# Learning what a Sphingomonadaceae NTF2-like protein favors in an antibody

What is the target? It is a nuclear transport factor 2 family protein from Sphingomonadaceae, and the sequence shown may be one domain of it. The binder is an antibody Fv, made of a heavy variable domain (VH) and a light variable domain (VL). All structures and binding outcomes described here are computed predictions, not measurements.

Target sequence: MSDQGAVARRVAEKCRQFENRFRAGQLAVMVQEFYLPDAIMEGRELPAQIGHEAITRLFIEVREVCRSIEIEIDPITVIGPVAFGNITNRNTLMTGDVEIHRVLMIWQEKDGDWFVSRDFFFAEQGLLLSELDLVPLVERRPARNRKPRGQVASKAQAR

Starting design: VH: QVQLQQSGAELVKPGASVKLSCTPSGFKLKNQVVQWVKQRPEQGLEWIGRIIVVNGKIKYDPKFQGKATITADTSSNTAYLQLSSLTSEDTAVYYCASVEVRILFIPRPDYWGQGTTVTVSS VL: DIEMTQSPSSLGVSVGEKVTMSCKSSQNIWNERYQKYQLAWYQQKPGQSPKLLIYWASTRVSGVPDRFTGTGSGTDFTLTISSVKAEDLAVYYCQQPDSDQRTFGAGTKLELK

Here is the predicted structure of the unmutated complex.
């Protein structure tokens, strides 16, 4: 019963809505629209935050130092009413610096829509805009190995 | 190795003002929380206040409200503590300390400067 | 306002002794987000700036010897040095690093008998 294309489009729409709500400071609504009521957010250095109240309080604190979050979505796998995949959050601090988070997201279908049930993350090294070239994380990356001949050009692989 | 460099000792008269500086060595101030601590001779540590440089928000201990002014200048990579209307009770060593702001991560241990001695002498 | 009360104010010791010192906060200092008590222990040797030893009540900073142990819960916290060395002679401060007020205790001075 999964349509990976339709689910992927809806997940992307939810991520764009999340970004807009965060930028506007509408954090309670953002959390209600994005997460299940019993969703769990946790990370390597962050104990589990359970439910809308805890997750909203956490994003209130994040918003004190972060002006925007941009979500780059890796391909998702859909299995019935469950979908999962990795994302990359580009968190732009009020200084303009960017802190990168890798996240595993587990989505569940509820009442004809999709919501995050699990959100597990850890910080990667920050990519400071003024100190590093930014590489689009959602675009292709050349295969890198010790021998360049092993690198595969994949532009013919649409989908 | 000292990773926060503080300005040199100050000998000042009562009623004057003084401005102390704190400069990171090898890292940028803009992603730091900088705090200031007072220690009178043979006395304990007193927290003065802090600035979250990322968002510019400042908090003071009530005892230092009106006495201390904390600022930061990201273009010169320097944090400042200004003390006004100096009295003999302001004679102390003043420390800066900083910790990096990280999103959704446990705060890291802080770095401390070497301290600046302020002597108020009539 | 959170007050931090340390005892004793000074403590005479011999090298090799086990010592304990107390820190009490006027309020419970549990941090719900991190599920830990927000309490720090600092060491200050003569002529030096303070050095963080322990944070989150019981987590040693990397490089701090394991003879230093922080314990406690609620409002009552203890720093223990299992076998004092000469280099441990210092003043020890507890601190509650709340974002609104970061209050130090008055300190416990560890000195030779």
């Amino acid at each position: 019963m999964s349509d990976q294309g339709a689910v992927a489009r809806r997940v992307a729409e939810k991520c764009r809505q999340f970004e807009n709500r965060f930028r506007a400071g509408q954090l309670a609504v953002m959390v209600q629209e994005f997460y299940l009521p019993d969703a769990i957010m946790e990370g390597r250095e962050l104990p589990a935050q359970i439910g809308h109240e805890a997750i909203t309080r956490l994003f209130i604190e994040v918003r004190e130092v972060c002006r925007s979050i941009e979500i780059e979505i890796d391909p998702i796998t859909v299995i019935g009413p469950v979908a999962f995949g990795n994302i990359t959050n580009r968190n732009t601090l009020m200084t303009g610096d960017v802190e990168i988070h890798r996240v595993l997201m587990i989505w569940q279908e509820k009442d004809g829509d999709w919501f995050v049930s699990r959100d597990f993350f850890f910080a990667e090294q920050g990519l400071l805009l003024s100190e590093l070239d930014l590489v689009p994380l959602v675009e292709r990356r050349p295969a890198r190995n010790r021998k360049p001949r092993g690198q595969v050009a994949s532009k013919a692989q649409a989908r | 190795q000292v990773q926060l460099q503080q300005s040199g000792a100050e000998l000042v008269k009562p009623g004057a003002s003084v401005k102390l500086s704190c400069t990171p060595s090898g890292f940028k101030l803009k992603n730091q929380v900088v705090q200031w601590v007072k220690q009178r001779p043979e006395q304990g540590l007193e927290w003065i206040g802090r600035i979250i440089v990322v968002n510019g928000k400042i908090k003071y201990d009530p005892k230092f409200q009106g006495k201390a002014t904390i600022t930061a200048d990201t273009s010169s990579n320097t944090a400042y503590l200004q003390l006004s209307s100096l009295t003999s009770e302001d004679t102390a060593v003043y420390y800066c300390a900083s910790v990096e702001v990280r999103i959704l991560f446990i705060p890291r241990p802080d770095y401390w400067g070497q301290g600046t001695t302020v002597t108020v002498s009539s | 306002d959170i007050e931090m009360t340390q005892s004793p104010s000074s403590l005479g010791v011999s090298v090799g002794e086990k010592v304990t010192m107390s820190c009490k906060s006027s309020q419970n200092i549990w941090n719900e987000r991190y599920q830990k008590y927000q309490l720090a222990w600092y060491q200050q040797k003569p002529g030096q700036s303070p050095k963080l030893l322990i944070y989150w009540a019981s987590t040693r900073v990397s490089g701090v010897p394991d003879r230093f142990t922080g314990t406690g819960s609620g409002t009552d916290f203890t720093l223990t040095i299992s076998s004092v060395k000469a280099e441990d002679l210092a003043v020890y401060y507890c601190q509650q690093p709340d974002s609104d007020q970061r209050t130090f205790g008055a300190g416990t001075k560890l000195e030779l008998k």

Where does the starting design sit? Numbering runs sequentially along each chain. The site combines a helix carrying target L58, E61, V62 and V65, strands carrying target N91, L93, D97, E99, H101 and F121, and loops that include target E45, Q49 and T95. It therefore mixes greasy patches with several acidic residues.

How does the antibody engage it? In CDR-H3, VH I103 and L104 lie against the greasy patches, while VH R102 and R108 form salt bridges with target E99 and E45. In CDR-H2, VH K57 pairs with target E64. In CDR-H1, VH K30 and N31 reach target D97. From the light chain, CDR-L1 contributes VL R33, which pairs with target E61 and makes a backbone hydrogen bond to target Q49.

## 1. VH I103->L and VL E32->L

What do two leucines do, one in CDR-H3 (VH I103->L) and one in CDR-L1 (VL E32->L)?

Result: The pair is predicted to improve binding, and this design becomes the current lead. VH I103 touches target V62, C66, N91, L93, E99 and H101; VH L103 keeps the last four. VL E32 has no steady contact, whereas VL L32 rests against target R57. The pose shifts, and the VH R102 salt bridge with target E99 disappears. Leucine keeps position 103 greasy, but the gain can't be assigned to either replacement.

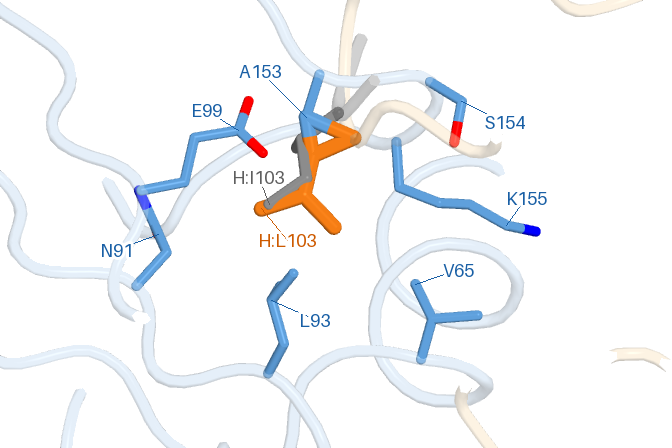
VH I103->L near target V65, N91, L93, E99 and K155, with the old side chain gray, the new one orange and the target's residues blue. Each close-up shows one of several predicted models, with close polar atoms joined by dashes; a bond that most other predictions lack is treated as absent in the text.

## 2. VL R33->N

Does VL position 33, in CDR-L1, need its positive charge, or will asparagine do (R33->N)?

Result: The replacement is predicted to be harmless, with binding about the same, so the current lead stays. VL R33 forms a salt bridge with target E61. VL N33 has a hydrogen bond to E61 instead, touches target R57 and L58, and keeps the backbone hydrogen bond to target Q49. The likely reading is that a polar link to E61 can stand in for the charged one.

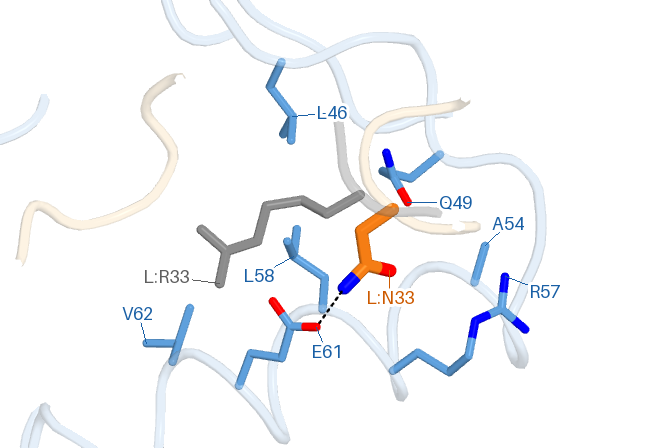
VL R33->N beside target Q49, R57, L58 and E61.

## 3. VH V101->I, VH L104->N and VL R33->K

What follows from three changes at once: VH V101->I and L104->N in CDR-H3, and VL R33->K in CDR-L1?

Result: This design is expected to be a far weaker binder, and the current lead stays. In that lead, VH V101 meets target V65, VH L104 lies against target L58, H101 and F121, and VL R33 pairs with target E61. The prediction gives no reliable placement for the new design, so its contacts can't be compared. Putting polar asparagine among greasy neighbors may contribute, but the three effects aren't separated.

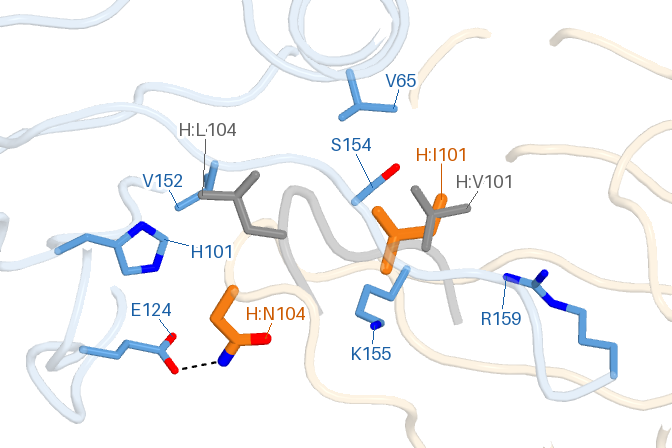
VH L104->N and V101->I, with target V65, H101, K155 and others drawn.

## 4. VH K57->A

How much rides on one lysine in CDR-H2, when VH K57 becomes alanine (K57->A)?

Result: The replacement is computed to be strongly unfavorable, and the current lead stays. VH K57 forms a salt bridge with target E64. Alanine has no charge with which to replace it, which probably explains at least part of the loss. No trustworthy pose emerges for the new design, so any wider rearrangement is unknown.

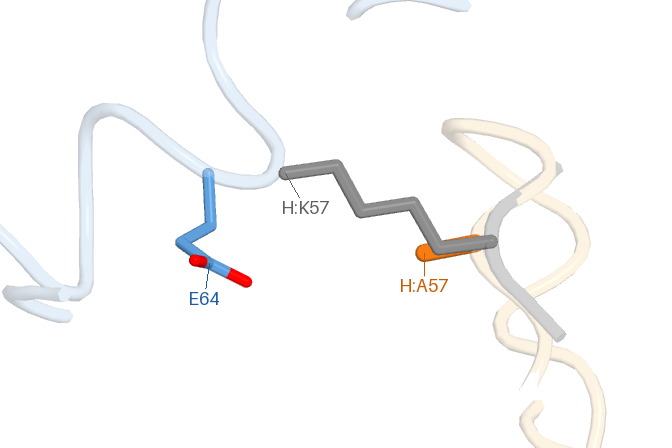
VH K57->A facing target E64.

## 5. VH I106->G, VL R33->K and VL Y34->R

Can the edge of the site take VH I106->G in CDR-H3 together with VL R33->K and Y34->R in CDR-L1?

Result: The combination is predicted to be very harmful, and the current lead stays. There, VH I106 makes a backbone hydrogen bond to target E45, VL R33 pairs with target E61, and VL Y34 lightly meets target E45 and P47. The new arrangement is too uncertain to interpret. VL R33->K keeps the positive charge, so charge alone evidently doesn't rescue this set, but no single replacement can be blamed.

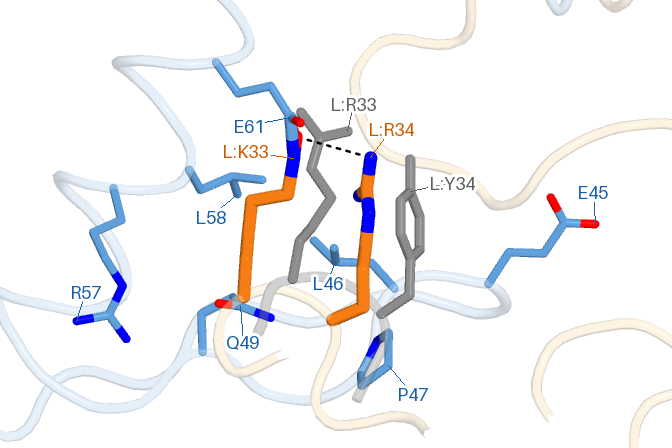
VL R33->K and Y34->R near target E45, P47, Q49 and E61.

## 6. VH L104->G

What does the VH L104 side chain contribute in CDR-H3, if glycine takes its place (L104->G)?

Result: The replacement is expected to give a far weaker binder, so the current lead stays. VH L104 covers target L58, H101 and F121. Glycine has no side chain to fill that space, and losing this greasy contact is the probable cause. This is a single replacement, so the predicted loss belongs to position 104, although the resulting pose is not dependable.

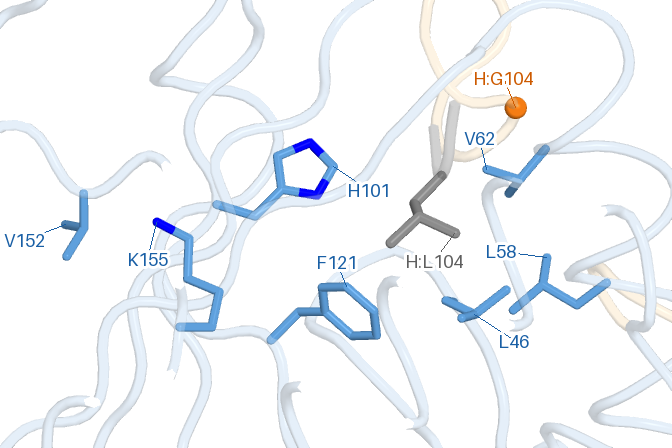
VH L104->G near target L58, V62, H101 and F121.

## 7. VL R33->I

And if VL R33 gives way to a greasy side chain, isoleucine (R33->I)?

Result: The replacement is predicted to be helpful, and this design becomes the current lead. The salt bridge with target E61 goes, while VL I33 rests against target R57, L58 and E61. Its backbone hydrogen bond to target Q49 remains, although the pose shifts. Greasy contact with L58 plausibly outweighs the lost charge pair.

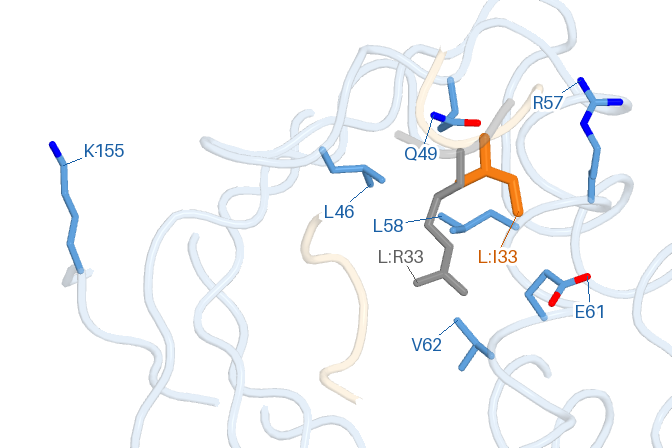
VL R33->I with target Q49, R57, L58 and E61.

## 8. VH K28->S and VH I106->L

Do VH K28->S in CDR-H1 and VH I106->L in CDR-H3 matter to binding?

Result: Together they are predicted to be harmless, leaving binding about the same, so the current lead stays. VH position 28 has no steady target contact before or after. VH position 106 only grazes target E45 in both designs, and leucine is as greasy as isoleucine. With so little contact altered, a flat outcome is unsurprising, even though the pose shifts.

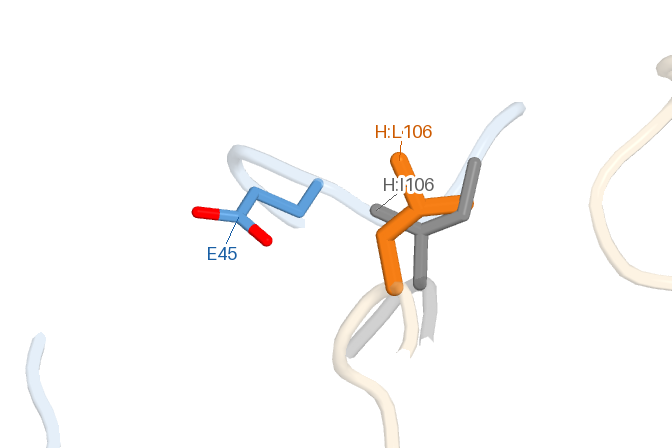
VH I106->L beside target E45.

## 9. VH L103->N and VL I33->L

What happens when VH L103->N in CDR-H3 is joined by VL I33->L in CDR-L1?

Result: The pair is computed to be very unfavorable, and the current lead stays. VH L103 touches target C66, N91, L93, E99 and H101, with a backbone hydrogen bond to E99; VL I33 meets target R57, L58 and E61. The model offers no dependable pose for the new design. Polar asparagine suits the greasy part of this patch poorly, which may matter, but the contribution of VL I33->L is unresolved.

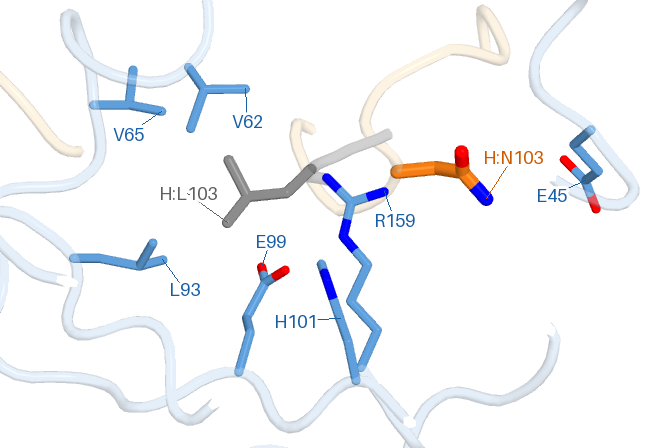
VH L103->N laid onto the earlier design's pose, near target V62, L93, E99 and H101.

## 10. VH I52->L, VH V53->A and VH E100->K

What do VH I52->L and V53->A in CDR-H2 do alongside a charge reversal in CDR-H3, VH E100->K?

Result: The set is predicted to improve binding, and this design becomes the current lead. None of the three original residues has a steady target contact. Afterwards VH L52 grazes target M94, VH K100 comes close to target D97, and VH A53 remains without contact. The whole pose differs. Positive lysine near an acidic residue is a sensible source of benefit, but the trial doesn't isolate it.

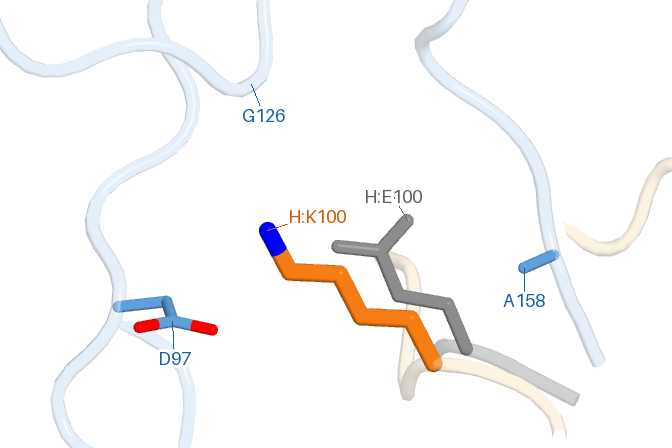
VH E100->K, with the old binder laid onto the new pose, near target D97, G126 and A158.

## 11. VH N55->A and VH P109->R

Is there room for change at VH N55->A in CDR-H2 and VH P109->R in CDR-H3?

Result: This design is expected to be a far weaker binder, and the current lead stays. VH position 55 lightly touches target M94 both before and after, and position 109 meets nothing on the target in either design. The pose shifts, but the listed contacts don't explain so large a loss.

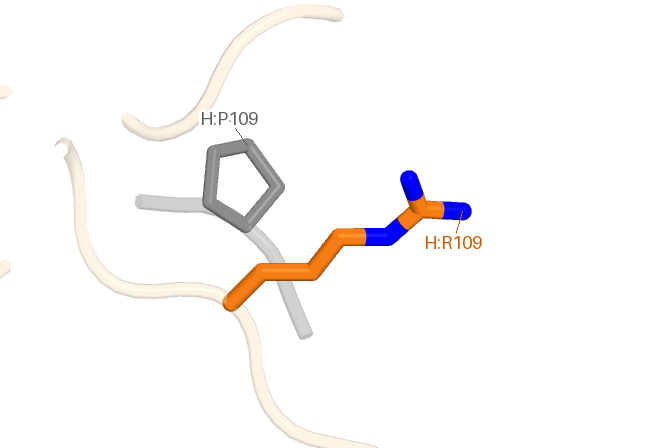
VH P109->R, with no target residue close enough to be drawn.

## 12. VH K28->S, VH N31->S and VH I106->L

How does the current lead respond to two serines in CDR-H1, VH K28->S and N31->S, plus VH I106->L in CDR-H3?

Result: The set is predicted to impair binding, and the current lead stays. VH S31 keeps the hydrogen bond to target D97, and position 28 still has no steady contact. VH L106 has a thinner contact with target E45 than isoleucine had, while VH L103 gains contact with target H101. That mixture leaves the cause open.

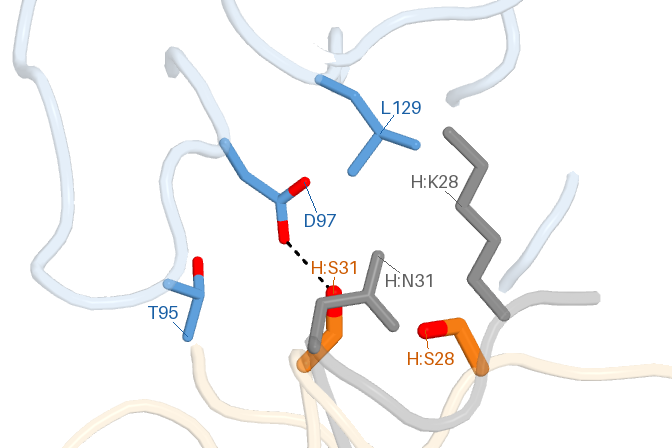
VH N31->S and K28->S near target T95, D97 and L129.

## 13. VH F105->G, VH I106->L and VH R108->D

What if three CDR-H3 positions change together: VH F105->G, I106->L and R108->D?

Result: The combination is computed to be unfavorable, and the current lead stays. VH positions 105 and 108 have no steady target contact before or after. At 106, the contact with target E45 weakens, while VH L103 gains target H101. The contacts alone don't settle why binding is predicted to suffer.

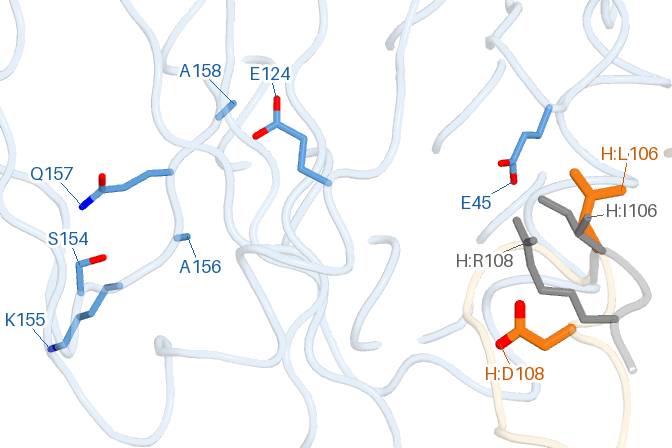
VH R108->D and I106->L, with target E45, E124, K155 and others drawn.

## 14. VH N31->S and VH I106->L

With VH K28 left alone, what do VH N31->S in CDR-H1 and VH I106->L in CDR-H3 do?

Result: The pair is predicted to be harmful, and the current lead stays. VH S31 again holds its hydrogen bond to target D97, but VH L106 loses steady contact with target E45. VH L103 picks up target H101 as the pose shifts. K28->S is thus not needed for a loss to appear, though the shares of the other two remain unknown.

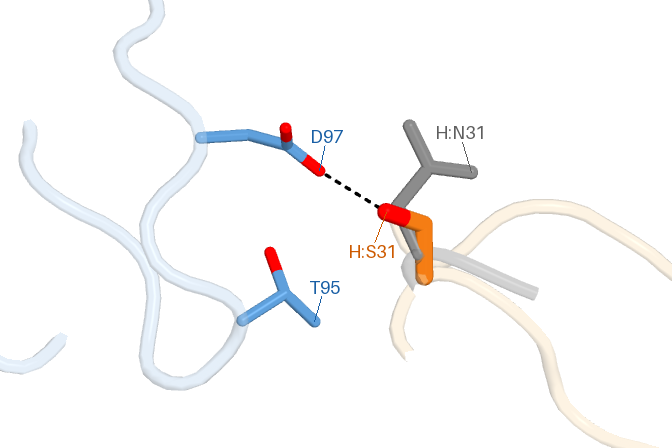
VH N31->S near target T95 and D97.

## 15. VH R102->S, VH L104->M and VH F105->S

Can the middle of CDR-H3 accept VH R102->S, L104->M and F105->S?

Result: This design is expected to be a weaker binder, and the current lead stays. VH S102 gains a hydrogen bond to target E99, VH M104 keeps target F121 and adds K155, and VH S105 makes only slight contact with target E45 and K155. The loss therefore arrives despite added contacts, and they don't explain it.

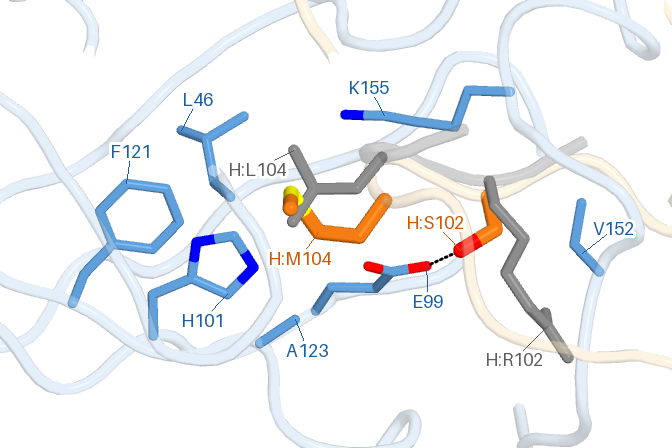
VH R102->S and L104->M, with the old binder laid onto the new pose, near target E99, H101, F121 and K155.

## 16. VH K100->Y and VH I106->L

Could an aromatic residue serve at VH position 100 in CDR-H3 (K100->Y), combined with VH I106->L?

Result: The pair is predicted to impair binding, and the current lead stays. VH K100 sits close to target D97, whereas VH Y100 lies against target E131. VH L106 makes a backbone hydrogen bond to target E45. Other contacts appear, including a salt bridge from VH K30 to D97, yet VH V101 loses target T95. Giving up the positive charge at position 100 may cost binding, but the two replacements aren't separated.

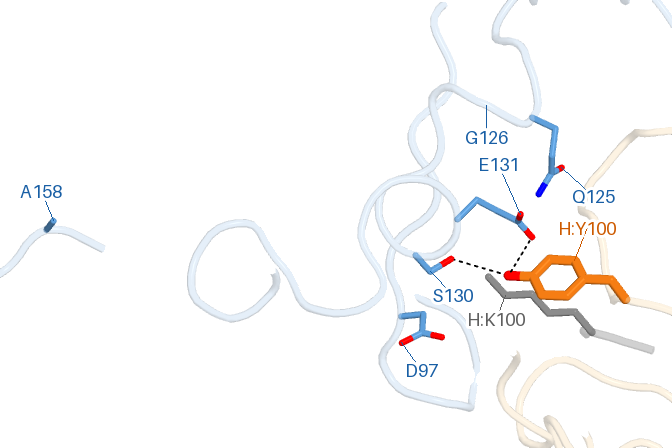
VH K100->Y near target D97, G126 and E131.

## Which design leads overall?

The best design is the one from trial 10, predicted to be a far stronger binder than the start. It carries VH I52->L, V53->A, E100->K and I103->L, with VL E32->L and R33->I.

Final design: VH: QVQLQQSGAELVKPGASVKLSCTPSGFKLKNQVVQWVKQRPEQGLEWIGRILAVNGKIKYDPKFQGKATITADTSSNTAYLQLSSLTSEDTAVYYCASVKVRLLFIPRPDYWGQGTTVTVSS VL: DIEMTQSPSSLGVSVGEKVTMSCKSSQNIWNLIYQKYQLAWYQQKPGQSPKLLIYWASTRVSGVPDRFTGTGSGTDFTLTISSVKAEDLAVYYCQQPDSDQRTFGAGTKLELK

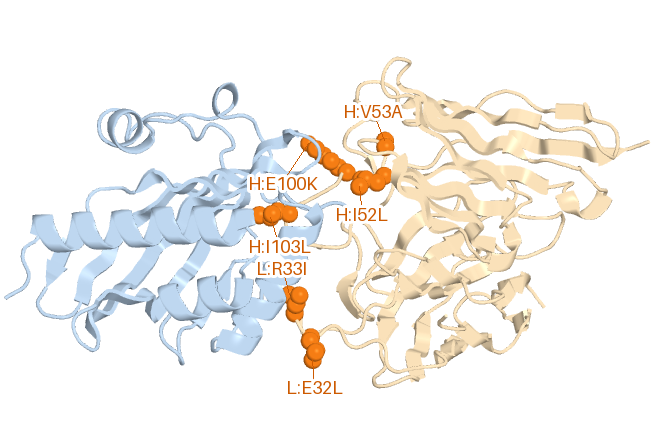
The whole final complex, with the target pale blue, the binder pale orange and the side chains that differ from the start as orange spheres.

## What does this target want from a binder?

The predictions favor a greasy core in CDR-H3. VH position 104 needs a sizable greasy side chain: glycine alone is predicted to be very harmful, and asparagine fails in company. Position 103 favors leucine, beside target V62, C66 and L93, though its support comes from combined edits. Isoleucine is the safer choice at 106, since leucine is harmless in one pairing but appears in several weaker sets.

In CDR-L1, VL position 33 favors isoleucine over arginine, with asparagine merely matching arginine. Lysine and leucine there appear only in failed combinations, so their own effects are uncertain. VL L32, against target R57, is promising but unproven alone.

Charge matters locally. VH K57 is worth keeping, given the loss predicted with alanine, although that test predates the final pose, where its salt bridge is not seen. Lysine at VH 100, near acidic target D97, looks favorable, but always with other changes. VH N31 also reaches D97 and is best left alone while the effect of serine is unresolved.

What should be avoided? The predictions advise against polar or very small side chains in the greasy center of CDR-H3, and against changing VH N55 and P109 together. They also warn that added contacts don't guarantee a better design.